The starting design was a 92-residue minibinder against the bacterial glycine cleavage system H protein.

Target: MTTKFTPDHEYIRVEGATGIVGITQFAQEALGDIVFVELPSVGKVFKKGDEAAVVESVKAASEIYAPVSGTVTEVNDTLTGEPGLVNQDPAAAGWMFKIAIADASELDGLLDDAGYAELTK

Starting design: MKKYPLDELSVEELKALREKAEGRAEYYKREVEVVKRKLEYVREYGDGDDEELERRLEKELKRSKYSAVMRPLSAKRLARLIKEKIREEARQ

Structure prediction before any mutation:
């Protein structure tokens, strides 16, 4: 199990050929109380950097970018009625979508734990 | 993620976000009807091996209905902020 991060505060937790995508603890703190999450459709194909989801808080709107290219295999339907899970537990219950990774080499350009910790210091 | 702090945006930037929200609202109105028709078809003509597809479509319908409600509310919030910003600028 490996977790990588974008400089834009998305994470991807890699489990085999699947990546579980969400936003970091740092990102949810910066956004404040989240009131709406727009998730992608299952089957949607993304290229790395495409807008994949939207998060709206009381003070901001935010576009969530795909960390790697791939196809959406699952979305967290609980967020439809409970968007605050992204605040409460962003790394676990607040996951947003799962992607079948099209190009594993794209993970090499992402930050590991140490690199992300340095970014958010 | 690209963060748009709403109190810092120009009138033009707020209008662009409102237009996007309105477009997404129209998309989800249509998507609700599309998913409803797919679900009706699977329920009426499915061969029983389609239970997972039916469950997936039910979840997709719930998400689409939710977004069809929330995106117009986002657009309404942006419209109010645009009016407030124009009034504020006119006072200067």
């Amino acid at each position: 199990m490996t977790t990588k991060f974008t400089p834009d505060h998305e994470y991807i937790r890699v489990e085999g050929a699947t990546g579980i995508v969400g936003i970091t603890q740092f990102a949810q703190e910066a956004l404040g109380d989240i009131v709406f999450v727009e998730l992608p459709s299952v089957g949607k194909v993304f290229k790395k950097g495409d807008e994949a989801a939207v998060v709206e808080s009381v003070k901001a709107a935010s576009e969530i970018y795909a960390p790697v290219s791939g196809t959406v295999t699952e979305v967290n339907d609980t967020l439809t009625g409970e968007p605050g899970l992204v605040n409460q537990d962003p790394a676990a219950a607040g996951w947003m979508f799962k992607i079948a990774i099209a190009d594993a080499s794209e993970l090499d350009g992402l930050l590991d734990d140490a690199g992300y910790a340095e970014l958010t210091k | 993620m690209k963060k748009y702090p709403l109190d810092e945006l120009s009138v033009e930037e707020l209008k662009a976000l409102r237009e996007k929200a309105e477009g997404r609202a129209e998309y989800y109105k249509r998507e609700v009807e599309v998913v409803k028709r797919k679900l009706e078809y699977v329920r009426e003509y499915g061969d029983g091996d389609d239970e997972e597809l039916e469950r997936r479509l039910e979840k997709e319908l719930k998400r689409s209905k939710y977004s069809a409600v929330m995106r117009p509310l986002s657009a309404k919030r942006l419209a109010r902020l645009i009016k407030e910003k124009i009034r504020e600028e006119a006072r200067q």

The binder's N-terminus lay along a target strand, with backbone hydrogen bonds from its K2, Y4 and L6 to the target's E63, A61 and K59, respectively. Its first helix offered K20, R24 and Y28 to an acidic patch formed by the target's E38, E51 and E63. Its second helix crossed the target's F36, reaching D77 on one side and E56 on the other. Nothing was measured in a lab: all the structures and effects described here were computed.

## Step 1: Y4A/R71H

Per the model, binding after Y4A/R71H moved downward relative to the running best, which was still the starting design. The binder's Y4, on the short strand, had rested against the target's A61 and E63 and hydrogen-bonded to E63. Its R71, in the second helix, had lain on the target's F36 and formed salt bridges with E38 and E56.

Alanine removes the ring, and histidine is shorter than arginine and usually neutral, so either could have cost something. The variant could not be placed reliably on the target, which left its new contacts unknown.

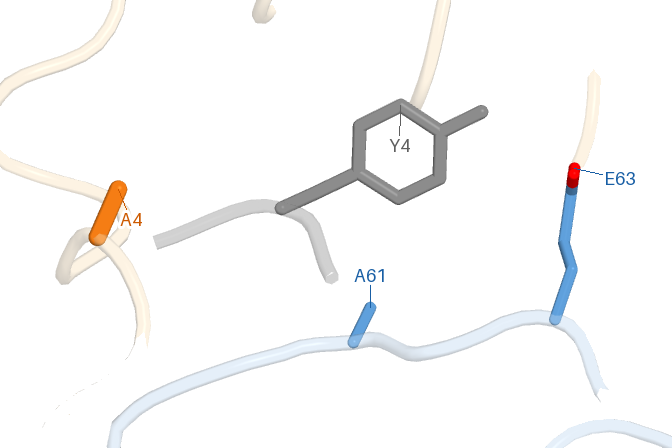
Y4A near the target's A61 and E63, with the variant laid onto the earlier design's pose, the old side chain in gray, the new one in orange and target residues in blue. Throughout, dashed lines are the polar contacts of just the one model drawn; the description keeps to bonds found in a majority of the models.

## Step 2: Y4R/Y28N

In the Y4R/Y28N variant, the binder's predicted hold on the target was weaker. Arginine at binder position 4 might in principle pair with the target's E63, but it lacks tyrosine's aromatic face. In the first helix, the binder's Y28 had leaned on the target's E38, which the shorter asparagine may not reach. The pose was too uncertain to check either idea or to separate the substitutions.

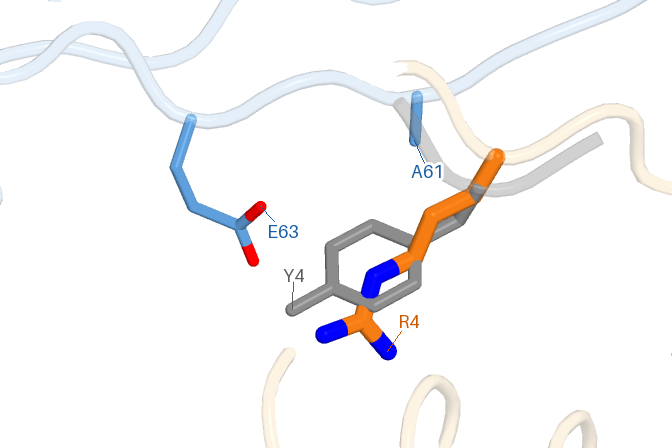
Y4R beside the target's A61 and E63.

## Step 3: S74A

Predicted affinity following S74A, with the running best as reference, decreased. The binder's S74, in the second helix, had hydrogen-bonded to the target's E56. Alanine is essentially serine without the hydroxyl, so this single substitution suggested that the small polar contact mattered. That remained an inference, since no dependable pose emerged.

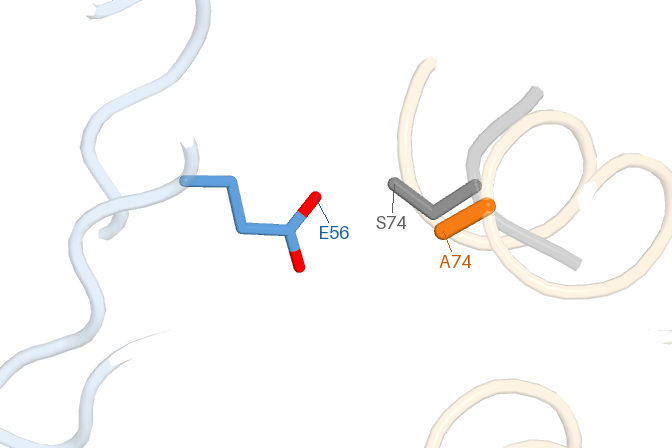
S74A beside the target's E56.

## Step 4: L6M/K62P

The L6M/K62P variant was predicted to leave the binder less able to bind the target. The binder's L6, in the loop after the strand, had nestled against the target's K59 and A60, while its K62 only grazed the target's T80.

Methionine is a fairly mild replacement for leucine. Proline lacks a backbone NH and tends to disrupt a helix, here the one carrying much of the interface. That made K62P the likelier culprit, though it was not tested alone and the variant's placement was unresolved.

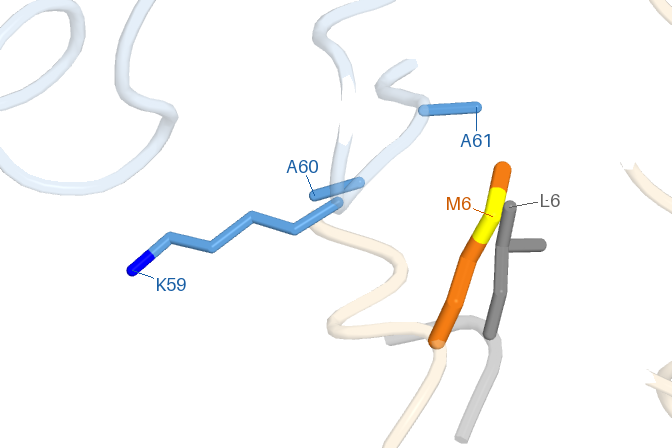
L6M with the target's K59, A60 and A61.

## Step 5: R63K/S74L

With the running best as the baseline, R63K/S74L lowered computed affinity. The binder's R63, in the second helix, had lain against the target's V75 and formed a salt bridge with D77. Lysine keeps the charge but has less reach and different hydrogen-bonding geometry.

Leucine at binder position 74 removed the hydroxyl, as alanine had, and would put a nonpolar group beside the target's E56. That alone might explain the result, so little could be concluded about lysine, especially without a trustworthy pose.

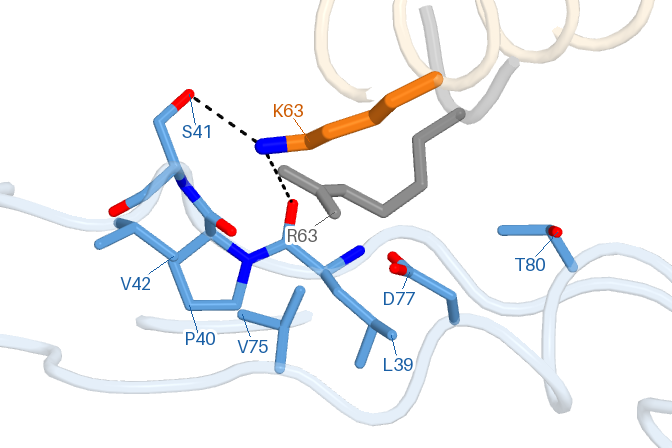
R63K among target residues including S41, V75, D77 and T80.

## Step 6: R63G

Modelled binding after R63G went down relative to the running best. Glycine leaves no side chain to meet the target's V75 or D77, and its flexibility also destabilizes helices. The substitution stood alone, so binder position 63 appeared to matter. The model could not settle on a pose, however, and lost contacts could not be distinguished from a loosened helix.

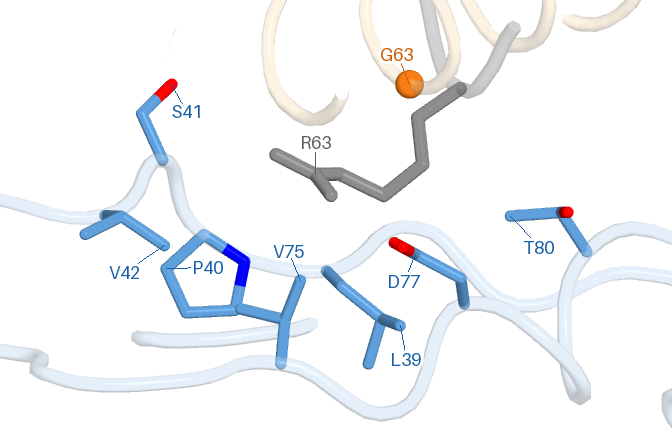
R63G with nearby target residues, including V75 and D77.

## Step 7: K3M

In the K3M variant, the binder's predicted hold on the target was much stronger. The binder's K3, on the strand, had sat against the target's L31 and A60 and hydrogen-bonded to the backbone of A30. Methionine gave up that hydrogen bond, kept the contacts with L31 and A60, and added packing against A30.

These target side chains are all nonpolar. Methionine is long and flexible like lysine but has no charge to pull out of water, which probably suited the patch better. K3M was carried forward as the running best.

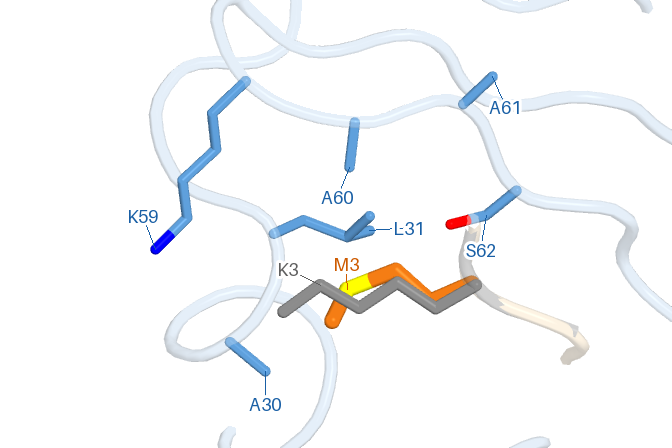
K3M among target residues including A30, L31 and A60.

## Step 8: R24K/R77V

Computed affinity following R24K/R77V decreased sharply from the running best. At binder position 24, in the first helix, lysine kept arginine's salt bridge to the target's E38, settled against that residue and also paired with E51.

In the second helix, the binder's R77 had formed a salt bridge with the target's E56 and hydrogen-bonded to the backbone of S57 and V58. Valine, short and nonpolar, made no lasting contact. The contacts therefore pointed to R77V as the probable cause, and the K3M design stayed in place.

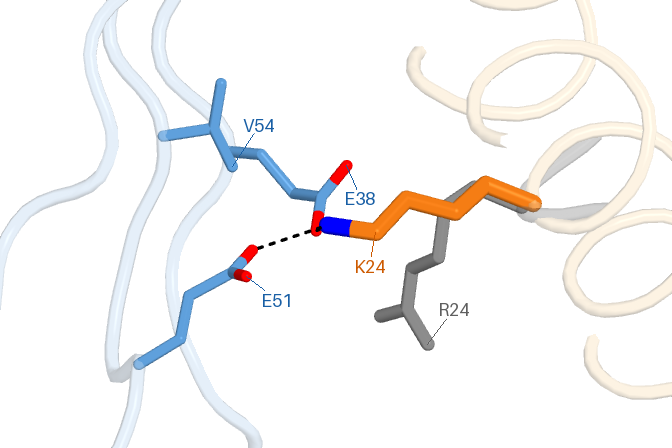
R24K with the target's E38, E51 and V54.

## Step 9: R24K/R71W

The R24K/R71W variant was predicted to leave the binder far better able to bind the target. The binder's K24 again kept the salt bridge to the target's E38 and lay against it. At binder position 71, tryptophan gave up arginine's salt bridges to E38 and E56. It instead covered the target's F36, E38 and V54 and hydrogen-bonded to E38.

An indole plausibly suits this mixed surface, offering a broad face to the nonpolar residues and an NH to the glutamate. Neither substitution was tested alone, so the gain belonged to the pair. Both joined K3M in the new running best.

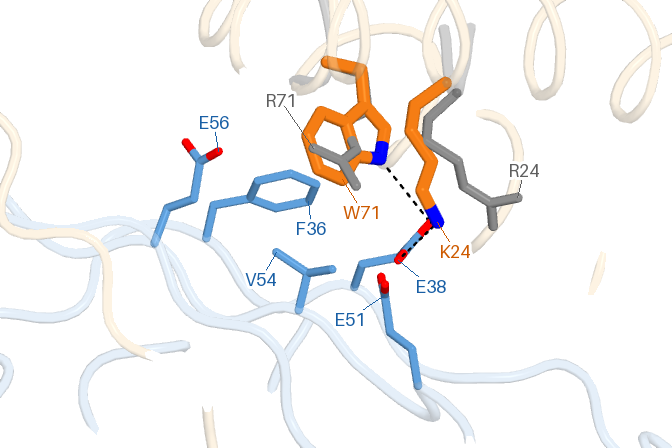
R71W and R24K with the target's F36, E38, E51, V54 and E56.

## Step 10: Y4K/Y66T

Against the running best, Y4K/Y66T lowered predicted affinity by a wide margin. Lysine at binder position 4 only brushed the target's A60 and A61, losing tyrosine's packing, its hydrogen bond to E63 and the backbone pairing with A61. The binder's K2 also lost a backbone hydrogen bond to the target's S62, suggesting a loosened strand.

In the second helix, T66 still touched the target's F36 and T80 but lacked the hydrogen bond that Y66 had made to the T80 backbone. Both sites lost something, so the blame could not be divided.

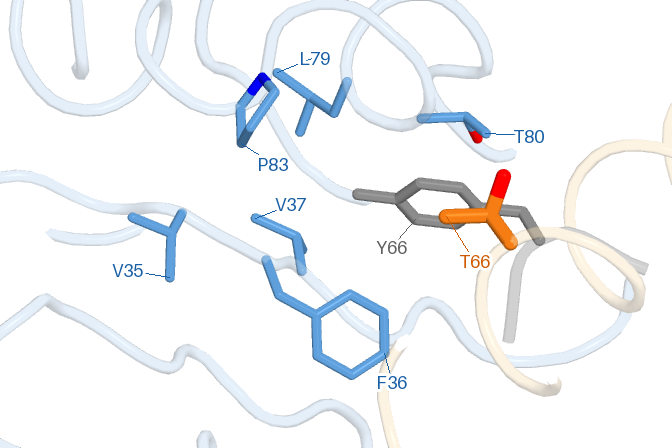
Y66T among target residues including F36 and T80.

## Step 11: M70I

Per the model, binding after M70I moved steeply downward from the running best. Both side chains at this position in the binder's second helix rested on the target's F36, but with isoleucine the neighboring W71 lost its hydrogen bond to the target's E38.

Isoleucine branches close to the backbone and may have nudged the tryptophan or the helix, whereas methionine can bend to fit. The contacts only partly explained so large a drop.

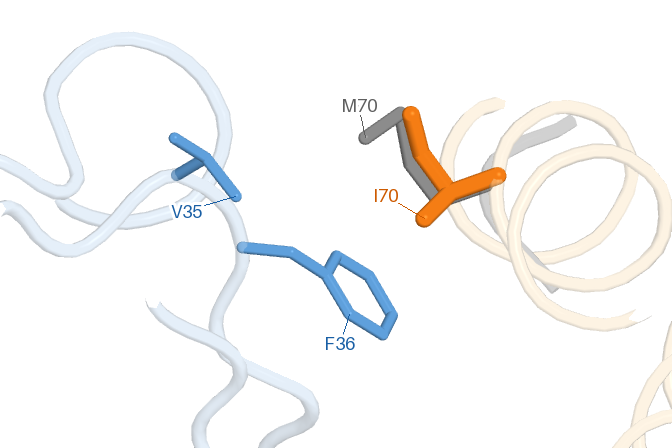
M70I beside the target's V35 and F36.

## Step 12: K20D/E60T

In the K20D/E60T variant, the binder's modelled hold was much weaker. The binder's K20, in the first helix, had formed salt bridges with the target's E51 and E63, whereas aspartate made no persistent contact. In the second helix, the binder's E60 had only skimmed the target's S41, and threonine lost even that.

Elsewhere, the binder's K24 let go of the target's E38, and its Y4 lost the hydrogen bond to E63. New contacts from the binder's M1 and R63 to the target's S62 and S41, respectively, did not compensate. Placing a negative charge near glutamates was the likelier problem, although it was not isolated.

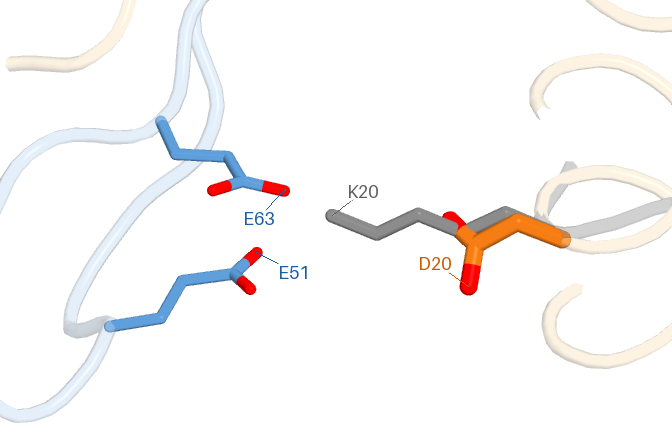
K20D with the target's E51 and E63.

## Step 13: K20W/Y28F

Predicted affinity following K20W/Y28F fell far below that of the running best. The binder's W20 found the target's V54 but gave up the salt bridges to E51 and E63. Its F28 still leaned on the target's E38, without the hydroxyl through which Y28 had hydrogen-bonded to it in the running best.

The binder's K2, M3 and K24 also lost contacts, while its M1 gained one with the target's S62. Both substitutions removed polar partners from the acidic patch, and the added nonpolar surface apparently could not replace them.

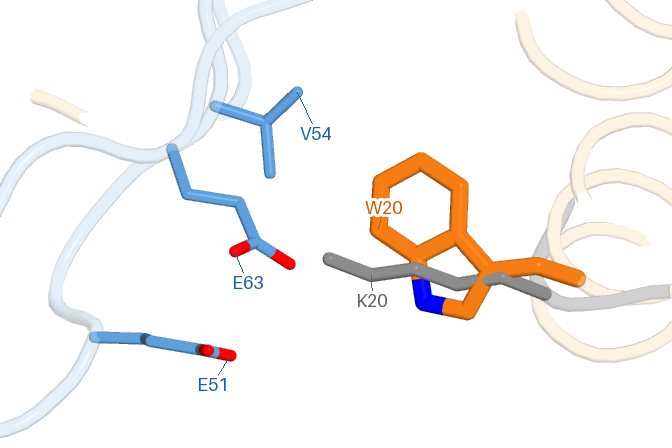
K20W with the target's E51, V54 and E63.

## Step 14: P5I

The P5I variant was predicted to leave the binder about as able to bind as before. Proline and isoleucine at this position on the binder's strand both made only glancing contact with the target's K59 and A60. The neighboring Y4 lost its packing on the target's A61 and its hydrogen bond to E63, so those particular contacts seemed dispensable in this setting. P5I was not kept.

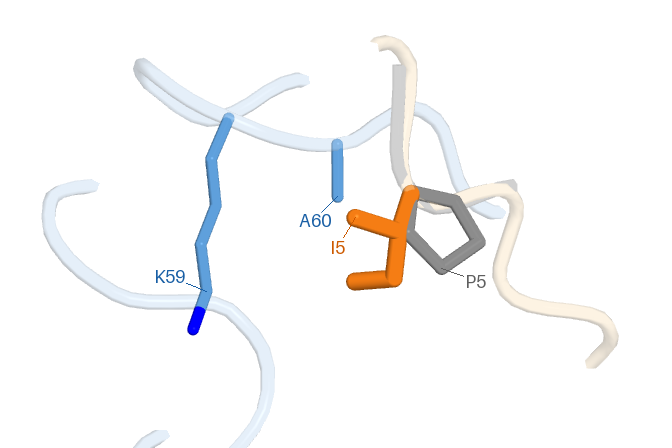
P5I beside the target's K59 and A60.

## Step 15: L78Y

With the running best as the baseline, L78Y kept computed affinity roughly level. The binder's L78, in the second helix, had no regular partner on the target, while tyrosine reached E56 with a hydrogen bond. That glutamate was already engaged by the binder's S74 and R77 in the running best, so another donor may have added little. The substitution was not carried forward.

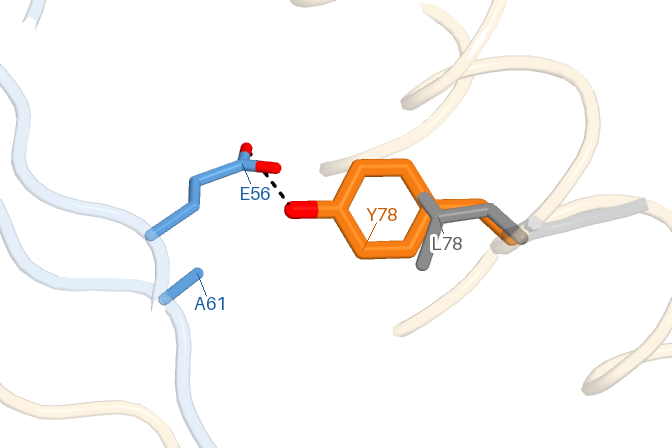
L78Y near the target's E56 and A61.

## Step 16: K85R

Modelled binding after K85R moved neither appreciably up nor down. Neither lysine nor arginine, late in the binder's second helix, made sustained contact with the target. A swap that preserves charge away from the interface would be expected to do little, and the running best stood.

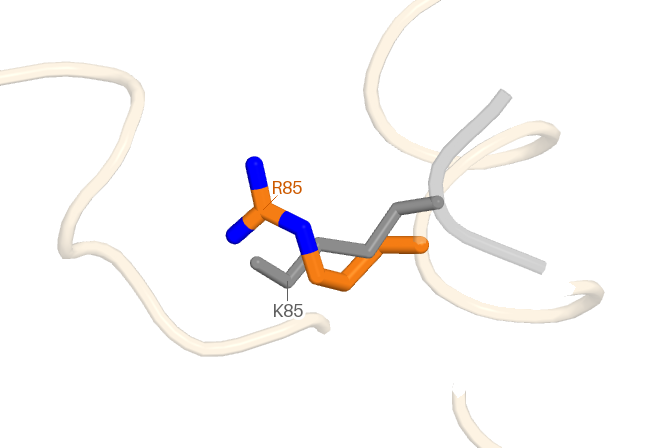
K85R, with no target residue close enough to be drawn.

## The final design and what the target wants

The best design overall was K3M/R24K/R71W. It was predicted to bind far better than the starting design, and its interface was modelled with confidence.

Final design: MKMYPLDELSVEELKALREKAEGKAEYYKREVEVVKRKLEYVREYGDGDDEELERRLEKELKRSKYSAVMWPLSAKRLARLIKEKIREEARQ

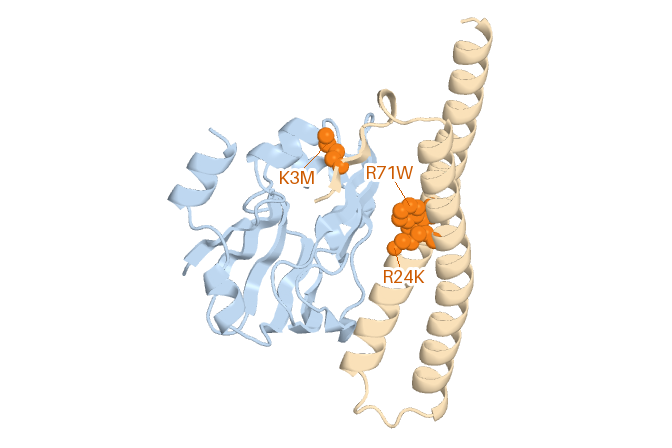
The whole final complex, with the target in pale blue, the binder in pale orange and the side chains that differ from the start as orange spheres.

The predictions favored a binder strand paired with the target's backbone from K59 to E63, carrying a nonpolar methionine at position 3 against the target's A30, L31 and A60. Tyrosine remained the safest choice at binder position 4, though it was only ever replaced alongside another residue. Around the target's F36, they favored the binder's Y66, an unbranched M70 and the broad ring of W71, the last supported only in combination with K24.

The target's acidic residues appeared to want positive charges or hydrogen-bond donors. On the binder, that meant K20 for E51 and E63, K24 and Y28 for E38, S74 and R77 for E56, and R63 for D77. The evidence for S74 and R63 came from variants with uncertain poses, and that for K20, Y28 and R77 from paired substitutions.

The substitutions tried at binder positions 5, 78 and 85 made little predicted difference. The predictions argued against stripping polar partners from the target's acids, putting a negative charge among them, placing a branched side chain at binder position 70, or introducing glycine or proline into the second helix where it crosses the target.